Engineer: A tryptophan sits midway along one strand of our target, a TonB C-terminal domain-containing protein from unclassified Elusimicrobiota. The binder is a nanobody, numbered sequentially along its chain rather than by an antibody scheme.

Target: MGNRRILKRVSPVSPDWVATRSLDLTVTVRFQVLPDGRVKPGAVIQKTSGFPDIDTRAIKALSQWRFQPVEAKAGAAEVWGRVTFRFTS

Starting nanobody: QVQLQESGGGLVQAGGSLRLSCAASGSISSFERLGWYRQAPGKQRELVAVISRRGTTYADSVKGRFTISRDNAKNTVYLQMDSLRPEDTAVYYCNAETDGDVSLNYWGQGTQVTVSS

Predicted structure:
């Protein structure tokens, strides 16, 4: 990941039925990072796990992440990010 | 934080050539994908060309006419546009995507290319 470090990474909580059913699920989320390092509300599911509960857990975890803050300049853009969460246990 | 700035756009007659440049503030040597996109009025932004470790990819509409390249020492990505047509008229955007399990995507502000008949 370029020059912007992740300061706080939170894993989603996996529900019991993923392990009970021996599932291996992924969900890919697109999001924006604010200059202060917070994840902007309104993250978008790019590739669903197929389960709304799993997708929601991924977004909830991502909302708690923190990235290295950067200096906002004239025309400073919100940076788009993409992450894939995996639920296996 | 990487910032991208396009230049080299302008007005050109059909059949002519332009070379677009995208200067990055900061290192581009670790980017997984670098690319050019364009958006004509009333249309969605579309891919023009991408350069990555695995090679280059071009939209069918520009194959044989456009060439993407990079100069890591200058932190610059280029788009050579030859045999320009009026349908190439658009705002052209530079794009860079970092590698990893969490990837970040950077966009330039765009440069206007206008091809007159």
């Amino acid at each position: 990941m370029g020059n912007r470090r992740i300061l706080k990474r939170v894993s989603p909580v996996s529900p019991d039925w993923v392990a009970t059913r021996s599932l291996d699920l992924t969900v890919t989320v697109r999001f924006q990072v604010l200059p202060d390092g917070r994840v902007k509300p309104g993250a978008v599911i790019q590739k669903t796990s197929g389960f709304p509960d799993i997708d929601t857990r991924a977004i909830k975890a991502l909302s708690q992440w923190r990235f290295q803050p950067v200096e906002a300049k004239a025309g400073a853009a919100e940076v788009w990010g993409r992450v894939t969460f995996r639920f296996t246990s | 934080q990487v910032q991208l700035q396009e230049s080299g756009g302008g007005l050109v007659q059909a059949g002519g050539s332009l070379r677009l440049s995208c200067a990055a503030s900061g290192s581009i040597s670790s980017f997984e994908r670098l690319g050019w996109y364009r958006q004509a009025p009333g249309k969605q932004r579309e891919l023009v060309a991408v350069i990555s470790r695995r090679g280059t990819t071009y939209a069918d509409s520009v194959k044989g006419r456009f060439t993407i390249s990079r100069d890591n020492a200058k932190n610059t990505v280029y788009l050579q546009m030859d045999s320009l047509r009026p349908e190439d008229t658009a705002v052209y955007y530079c794009n860079a995507e970092t590698d990893g399990d969490v990837s970040l995507n950077y966009w330039g502000q765009g440069t206007q290319v206008t091809v007159s008949s």

How do they meet?

Analyst: All structures and binding effects here are computed, not measured. The binder's CDR3 runs alongside that strand, making backbone hydrogen bonds to target Trp80 and Arg82. Binder Glu97 and Asp101 form salt bridges with target Arg82 and Arg9, respectively. Each trial edits the incumbent, the best design so far.

Engineer: Start with N105S. Binder Asn105 pairs with the backbone of target Trp80 and also rests against that residue. Does the edit weaken predicted binding?

Analyst: No, it strengthens it, and Ser105 is carried forward. The backbone bond stays while the packing goes, so that packing seems dispensable. The contacts don't explain the gain itself.

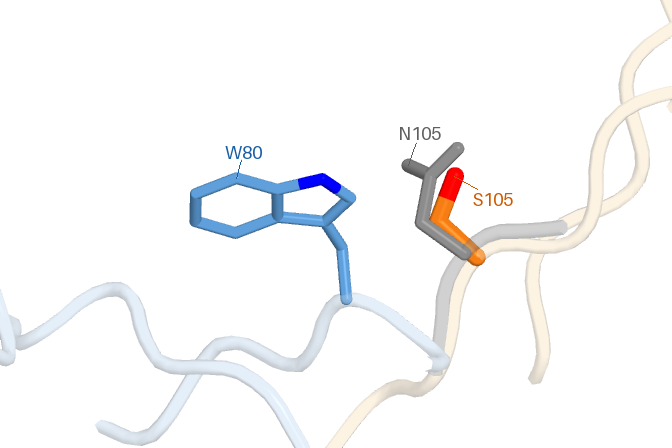
N105S beside target Trp80, with the old side chain gray, the new one orange and the target blue. In every panel, a dashed line is a polar contact in that particular model; the text counts only contacts that most of the models share.

Engineer: Binder Ser103 makes a backbone pairing and a further hydrogen bond with target Arg82. Is the S103E variant predicted to bind more strongly?

Analyst: No, it appears comparable, so Ser103 stays. Glu103 keeps the pairing and forms a salt bridge with Arg82, but binder Glu97 loses its own. Amid other contact shifts, one bridge may simply replace another.

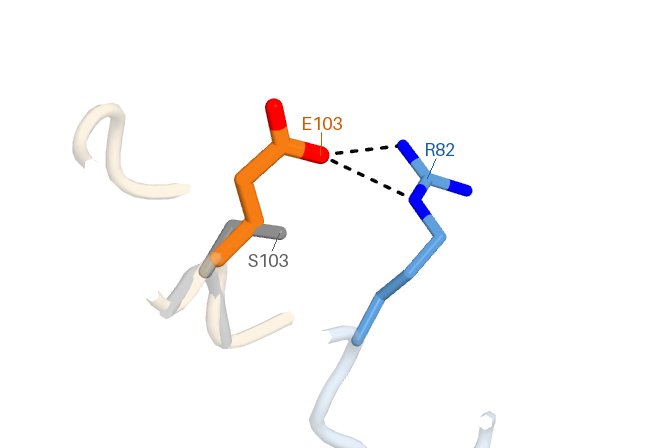
S103E with target Arg82.

Engineer: Binder Leu104 lies against target Arg4 and Val79. Does L104E improve predicted binding, or is it a liability?

Analyst: It's a severe liability, leaving no reliable bound arrangement. A nearby arginine might seem to invite an acid, but the surroundings are largely hydrophobic, and burying a charge there is probably costly.

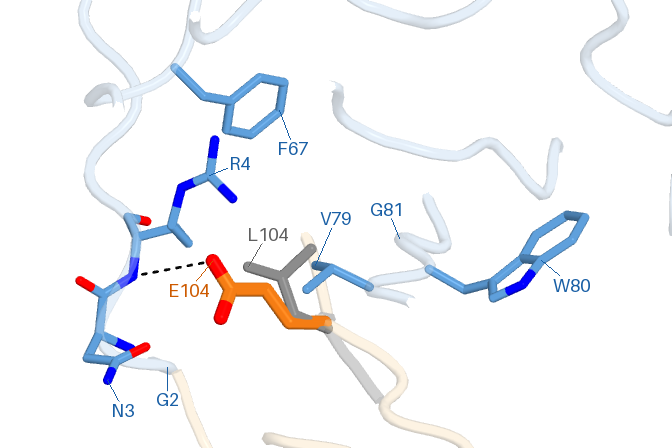
L104E near target Arg4, Phe67 and Val79.

Engineer: Binder Phe31, in CDR1, grazes target Gly2, and binder Tyr106 leans on target Val79. How would F31Y+Y106G change engagement?

Analyst: Predicted engagement weakens sharply, and the binder cannot be placed with confidence. Glycine removes the ring covering Val79 and loosens the backbone, a plausible cause, though F31Y may contribute.

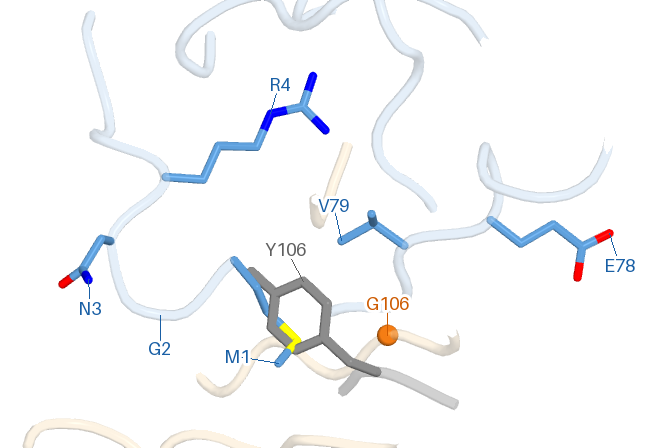
Y106G near target Gly2, Arg4 and Val79.

Engineer: Next is F31Y+V102E+L104F. Besides the contacts of binder Phe31 and Leu104, this involves Val102, which touches target Ile6, Trp65 and Val83. Does it compromise recognition?

Analyst: Yes, predicted recognition is badly compromised, with no convincing complex. Glu102 would bring charge into a greasy patch. That is my suspect, but three simultaneous edits give no verdict on Phe104 alone.

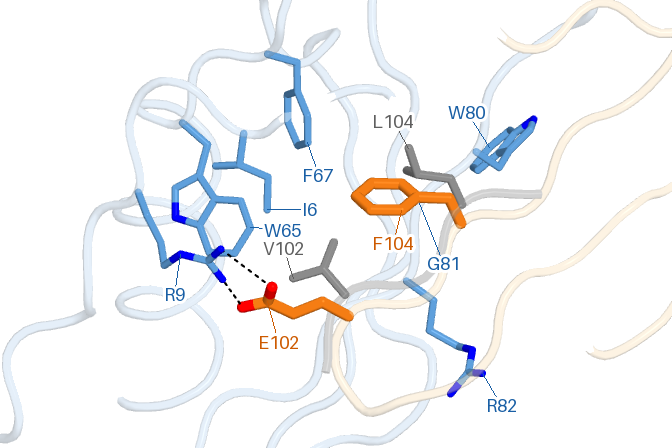
L104F and V102E near target Ile6, Trp65 and Phe67.

Engineer: In the binder, Thr98 touches target Asn3, Ser105 pairs with Trp80, and Tyr106 covers Val79. Does T98I+S105Q+Y106Q compromise binding relative to the incumbent?

Analyst: Yes, heavily, in the prediction, and no dependable placement emerges. Glutamine may be a poor substitute for an aromatic ring against valine, but the edits can't be separated.

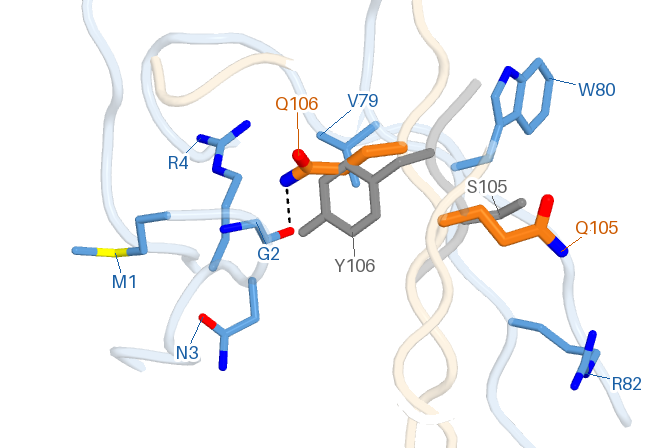
Y106Q and S105Q near target Val79 and Trp80.

Engineer: E97K+T98V+Y106R changes the binder residues that meet target Arg82, Asn3 and Val79, respectively. Does it weaken binding?

Analyst: Yes, predicted binding falls steeply, and the docking becomes uncertain. Lys97 reverses the charge of a salt-bridge partner, and Arg106 adds positive charge near target Arg4. Repulsion from this arginine-rich surface could be involved.

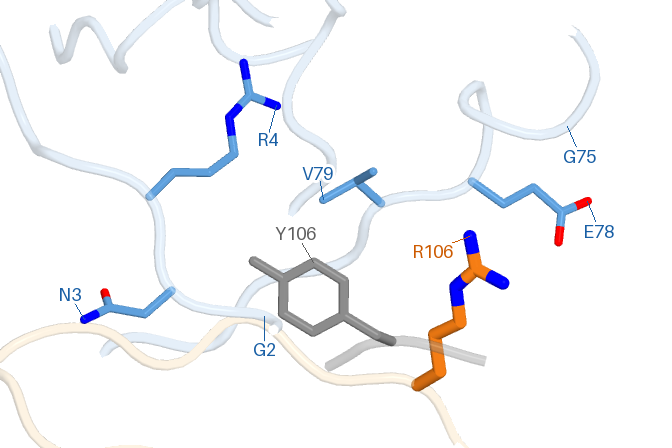
Y106R near target Arg4, Glu78 and Val79.

Engineer: L104V shortens the binder side chain that touches target Arg4 and Val79. Is this variant predicted to bind more strongly?

Analyst: No, it appears to bind far more weakly, without a trustworthy pose. Being hydrophobic is evidently not enough. Valine branches close to the backbone and probably cannot reach as far as leucine.

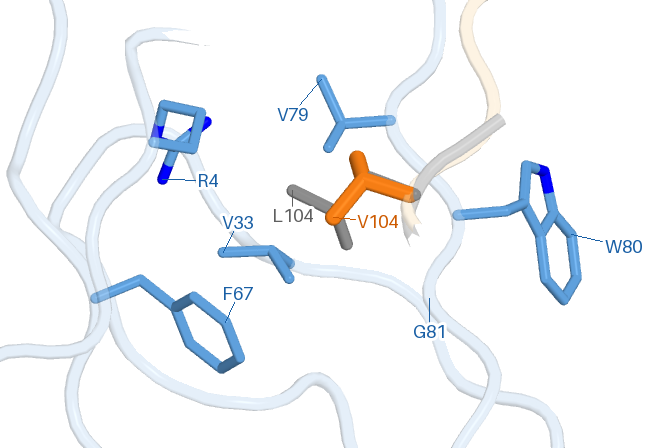
L104V near target Val33, Phe67 and Val79.

Engineer: Y106M replaces the binder's ring on target Val79 with a flexible chain. Is that an improvement or a liability?

Analyst: It's a predicted liability, though milder than those collapses. Met106 holds no consistent contact with the target. This single edit suggests that the tyrosine itself matters, perhaps for its flat, rigid surface.

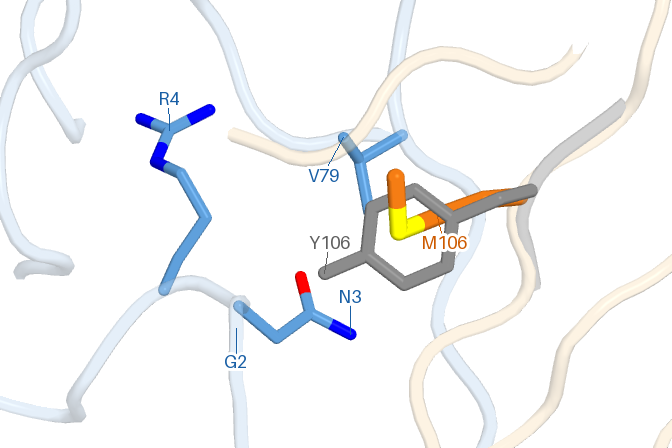
Y106M near target Asn3, Arg4 and Val79.

Engineer: Binder Thr98 meets target Asn3, Asp101 bridges to Arg9, and Tyr106 meets Val79. How would T98P+D101G+Y106F change engagement?

Analyst: It greatly weakens modelled engagement, and no credible complex forms. Phenylalanine keeps the ring, but glycine removes a salt-bridge partner and proline constrains the loop. Any of the three could contribute.

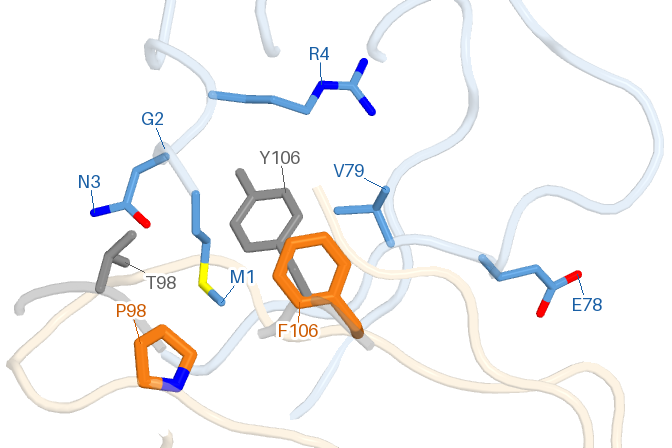
Y106F and T98P near target Asn3 and Val79.

Engineer: Take T98P alone, at the binder's contact with target Asn3. Does it compromise recognition?

Analyst: Yes, predicted recognition suffers badly, again with no settled pose. Proline restricts the backbone and lacks an amide hydrogen, so it may distort CDR3. It suffices to account for the previous result, leaving D101G and Y106F unjudged.

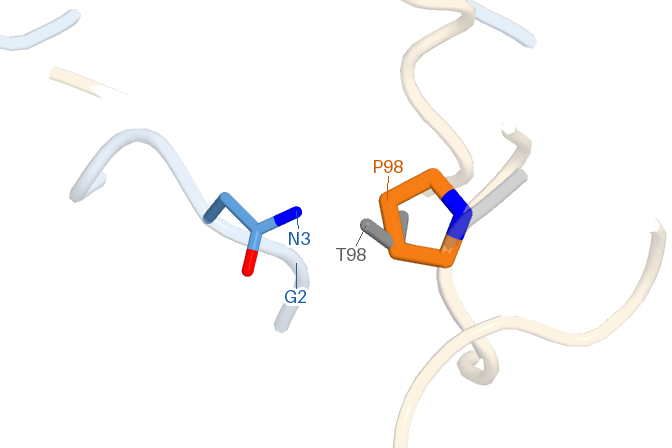
T98P beside target Gly2 and Asn3.

Engineer: Now I28L+S103T+L104W. Binder Ile28 has no lasting target contact, Ser103 bonds to target Arg82, and Leu104 touches Arg4 and Val79. Does this compromise binding relative to the incumbent?

Analyst: No, it's a large predicted improvement, and all three edits are carried forward. Trp104 reaches target Asn3, Arg4, Phe31, Val33, Phe67, Val79, Trp80 and Gly81. Thr103 keeps the backbone pairing and rests against Arg82, while Leu28 makes no regular contact. Binder Val2 gains a backbone bond to target Ala77, although Val102 leaves Ile6 and Trp65. The indole probably fills a hydrophobic pocket that leucine only partly occupied, but this trial doesn't isolate it.

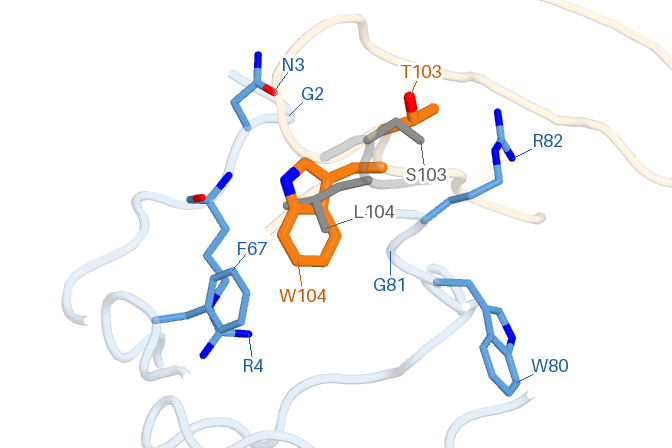
L104W and S103T near target Arg4, Phe67, Trp80 and Arg82.

Engineer: In this incumbent, binder Thr98 touches target Gly2 and hydrogen-bonds to Asn3. Tyr106 bonds to the Gly2 backbone and contacts Gly2, Ala77 and Val79. Does T98W+Y106N weaken binding?

Analyst: Yes, by a wide margin in the prediction. Trp98 touches only Asn3 and Asn106 only Val79. Both hydrogen bonds disappear, as does binder Val2's pairing with target Ala77. The pair seems to loosen the hold on the target's N-terminus and the loop before the strand.

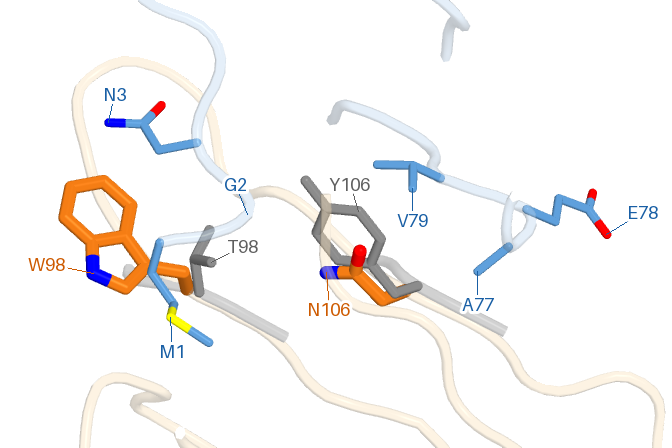
Y106N and T98W near target Gly2, Asn3, Ala77 and Val79.

Engineer: Binder Asp101 bridges to target Arg9, and Trp104 occupies the pocket. Is the D101Q+W104M variant predicted to bind more strongly?

Analyst: No, it appears to bind much more weakly. Gln101 offers Arg9 only a hydrogen bond, and Met104 touches just target Phe67 and Gly81. Lost charge pairing and an underfilled pocket could both matter.

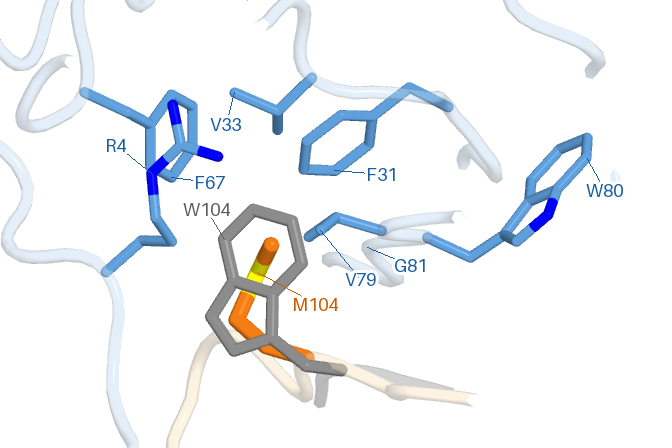
W104M among target Phe31, Val33, Phe67 and Gly81.

Engineer: Binder Ser30 brushes target Met1, while Thr98 holds Gly2 and Asn3. Does S30R+T98I improve binding, or is it a liability?

Analyst: It improves predicted binding, and both edits join the incumbent. Arg30 has no persistent target contact, and Ile98 touches Gly2 but gives up the bond to Asn3. Binder Val102 gains target Phe67, and Tyr106 gains Asn3. These shifts don't clearly explain the gain or assign it to either edit. They do show that Ile98, part of an earlier losing combination, can be accommodated.

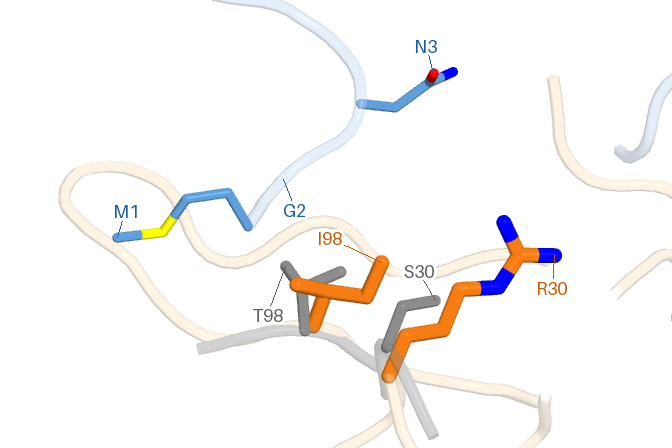
T98I and S30R near target Met1, Gly2 and Asn3.

Engineer: Binder Trp104 now contacts target Arg4, Phe31, Val33, Phe67 and the stretch from Val79 to Gly81. How would W104Y change engagement?

Analyst: It weakens predicted engagement drastically. Tyr104 adds a hydrogen bond to the Arg4 backbone but loses target Phe31, Val33, Trp80 and Gly81. This edit isolates the tryptophan's importance, and suggests that a smaller, more polar ring cannot fill the space as the indole does.

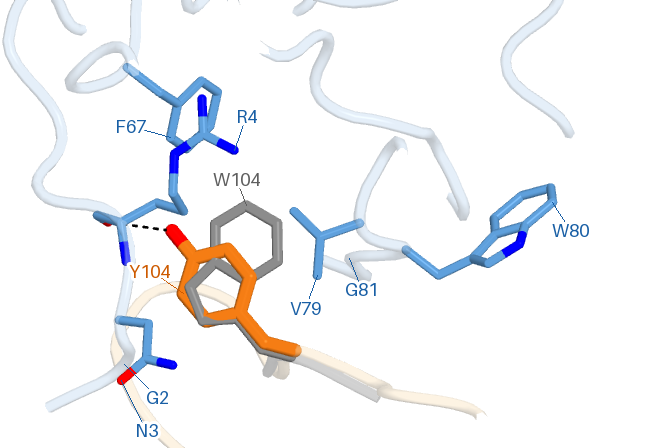
W104Y near target Arg4, Phe67, Val79 and Trp80.

Engineer: Binder Thr103 and Ser105 pair with target Arg82 and Trp80, while Tyr106 touches Asn3, Ala77 and Val79. Does T103V+S105R+Y106N compromise recognition?

Analyst: Yes, modelled recognition is severely compromised, and the binder's position becomes unreliable even with Trp104 present. Losing the tyrosine fits the earlier pattern, though Val103 or the added charge at 105 may share the blame.

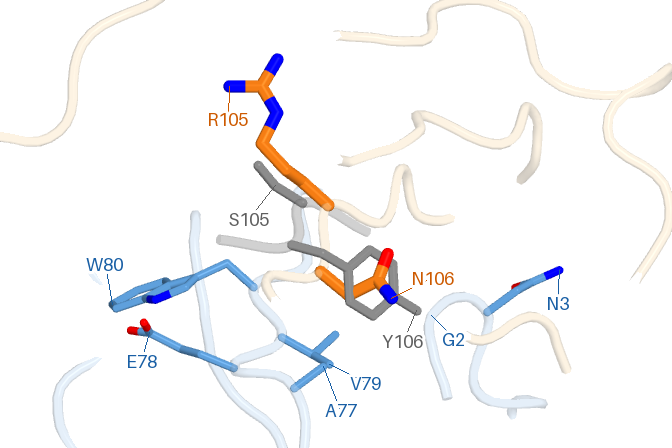
Y106N and S105R near target Asn3, Val79 and Trp80.

Engineer: Which design comes out best overall?

Analyst: The incumbent carrying I28L+S30R+T98I+S103T+L104W+N105S. It is predicted to bind far better than the start, with a confidently modelled interface.

Its sequence: QVQLQESGGGLVQAGGSLRLSCAASGSLSRFERLGWYRQAPGKQRELVAVISRRGTTYADSVKGRFTISRDNAKNTVYLQMDSLRPEDTAVYYCNAEIDGDVTWSYWGQGTQVTVSS

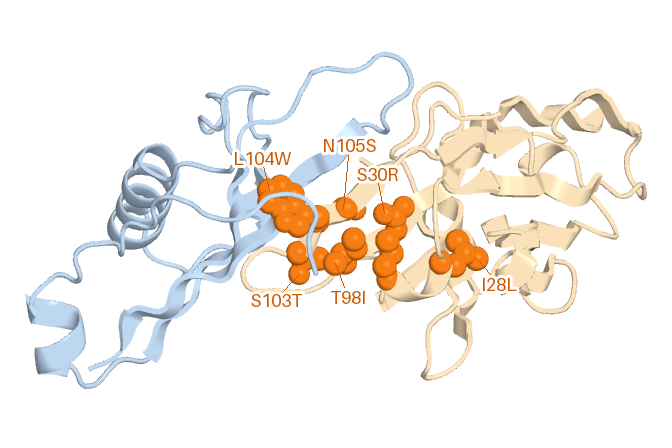
The whole final complex, with the target pale blue, the binder pale orange and side chains that differ from the start as orange spheres.

Engineer: So what does this target want from a binder?

Analyst: The predictions favor backbone pairing along its strand, with binder Thr103, Ser105 and Trp107 meeting target Arg82, Trp80 and Glu78. Binder Val2 adds a backbone bond to target Ala77. The clearest side-chain preference is tryptophan at 104, in the pocket lined by target Phe31, Val33, Phe67 and Val79. Beside it, the favored design keeps hydrophobic Val102 and lays Tyr106 over target Val79. Small polar residues suit 103 and 105, and isoleucine fits at 98.

Acids at 97 and 101 complement target Arg82 and Arg9, although neither is tested alone, and an extra acid at 103 brings no predicted gain. The predictions argue against glutamate, valine or tyrosine at 104, proline at 98, and giving up the ring at 106.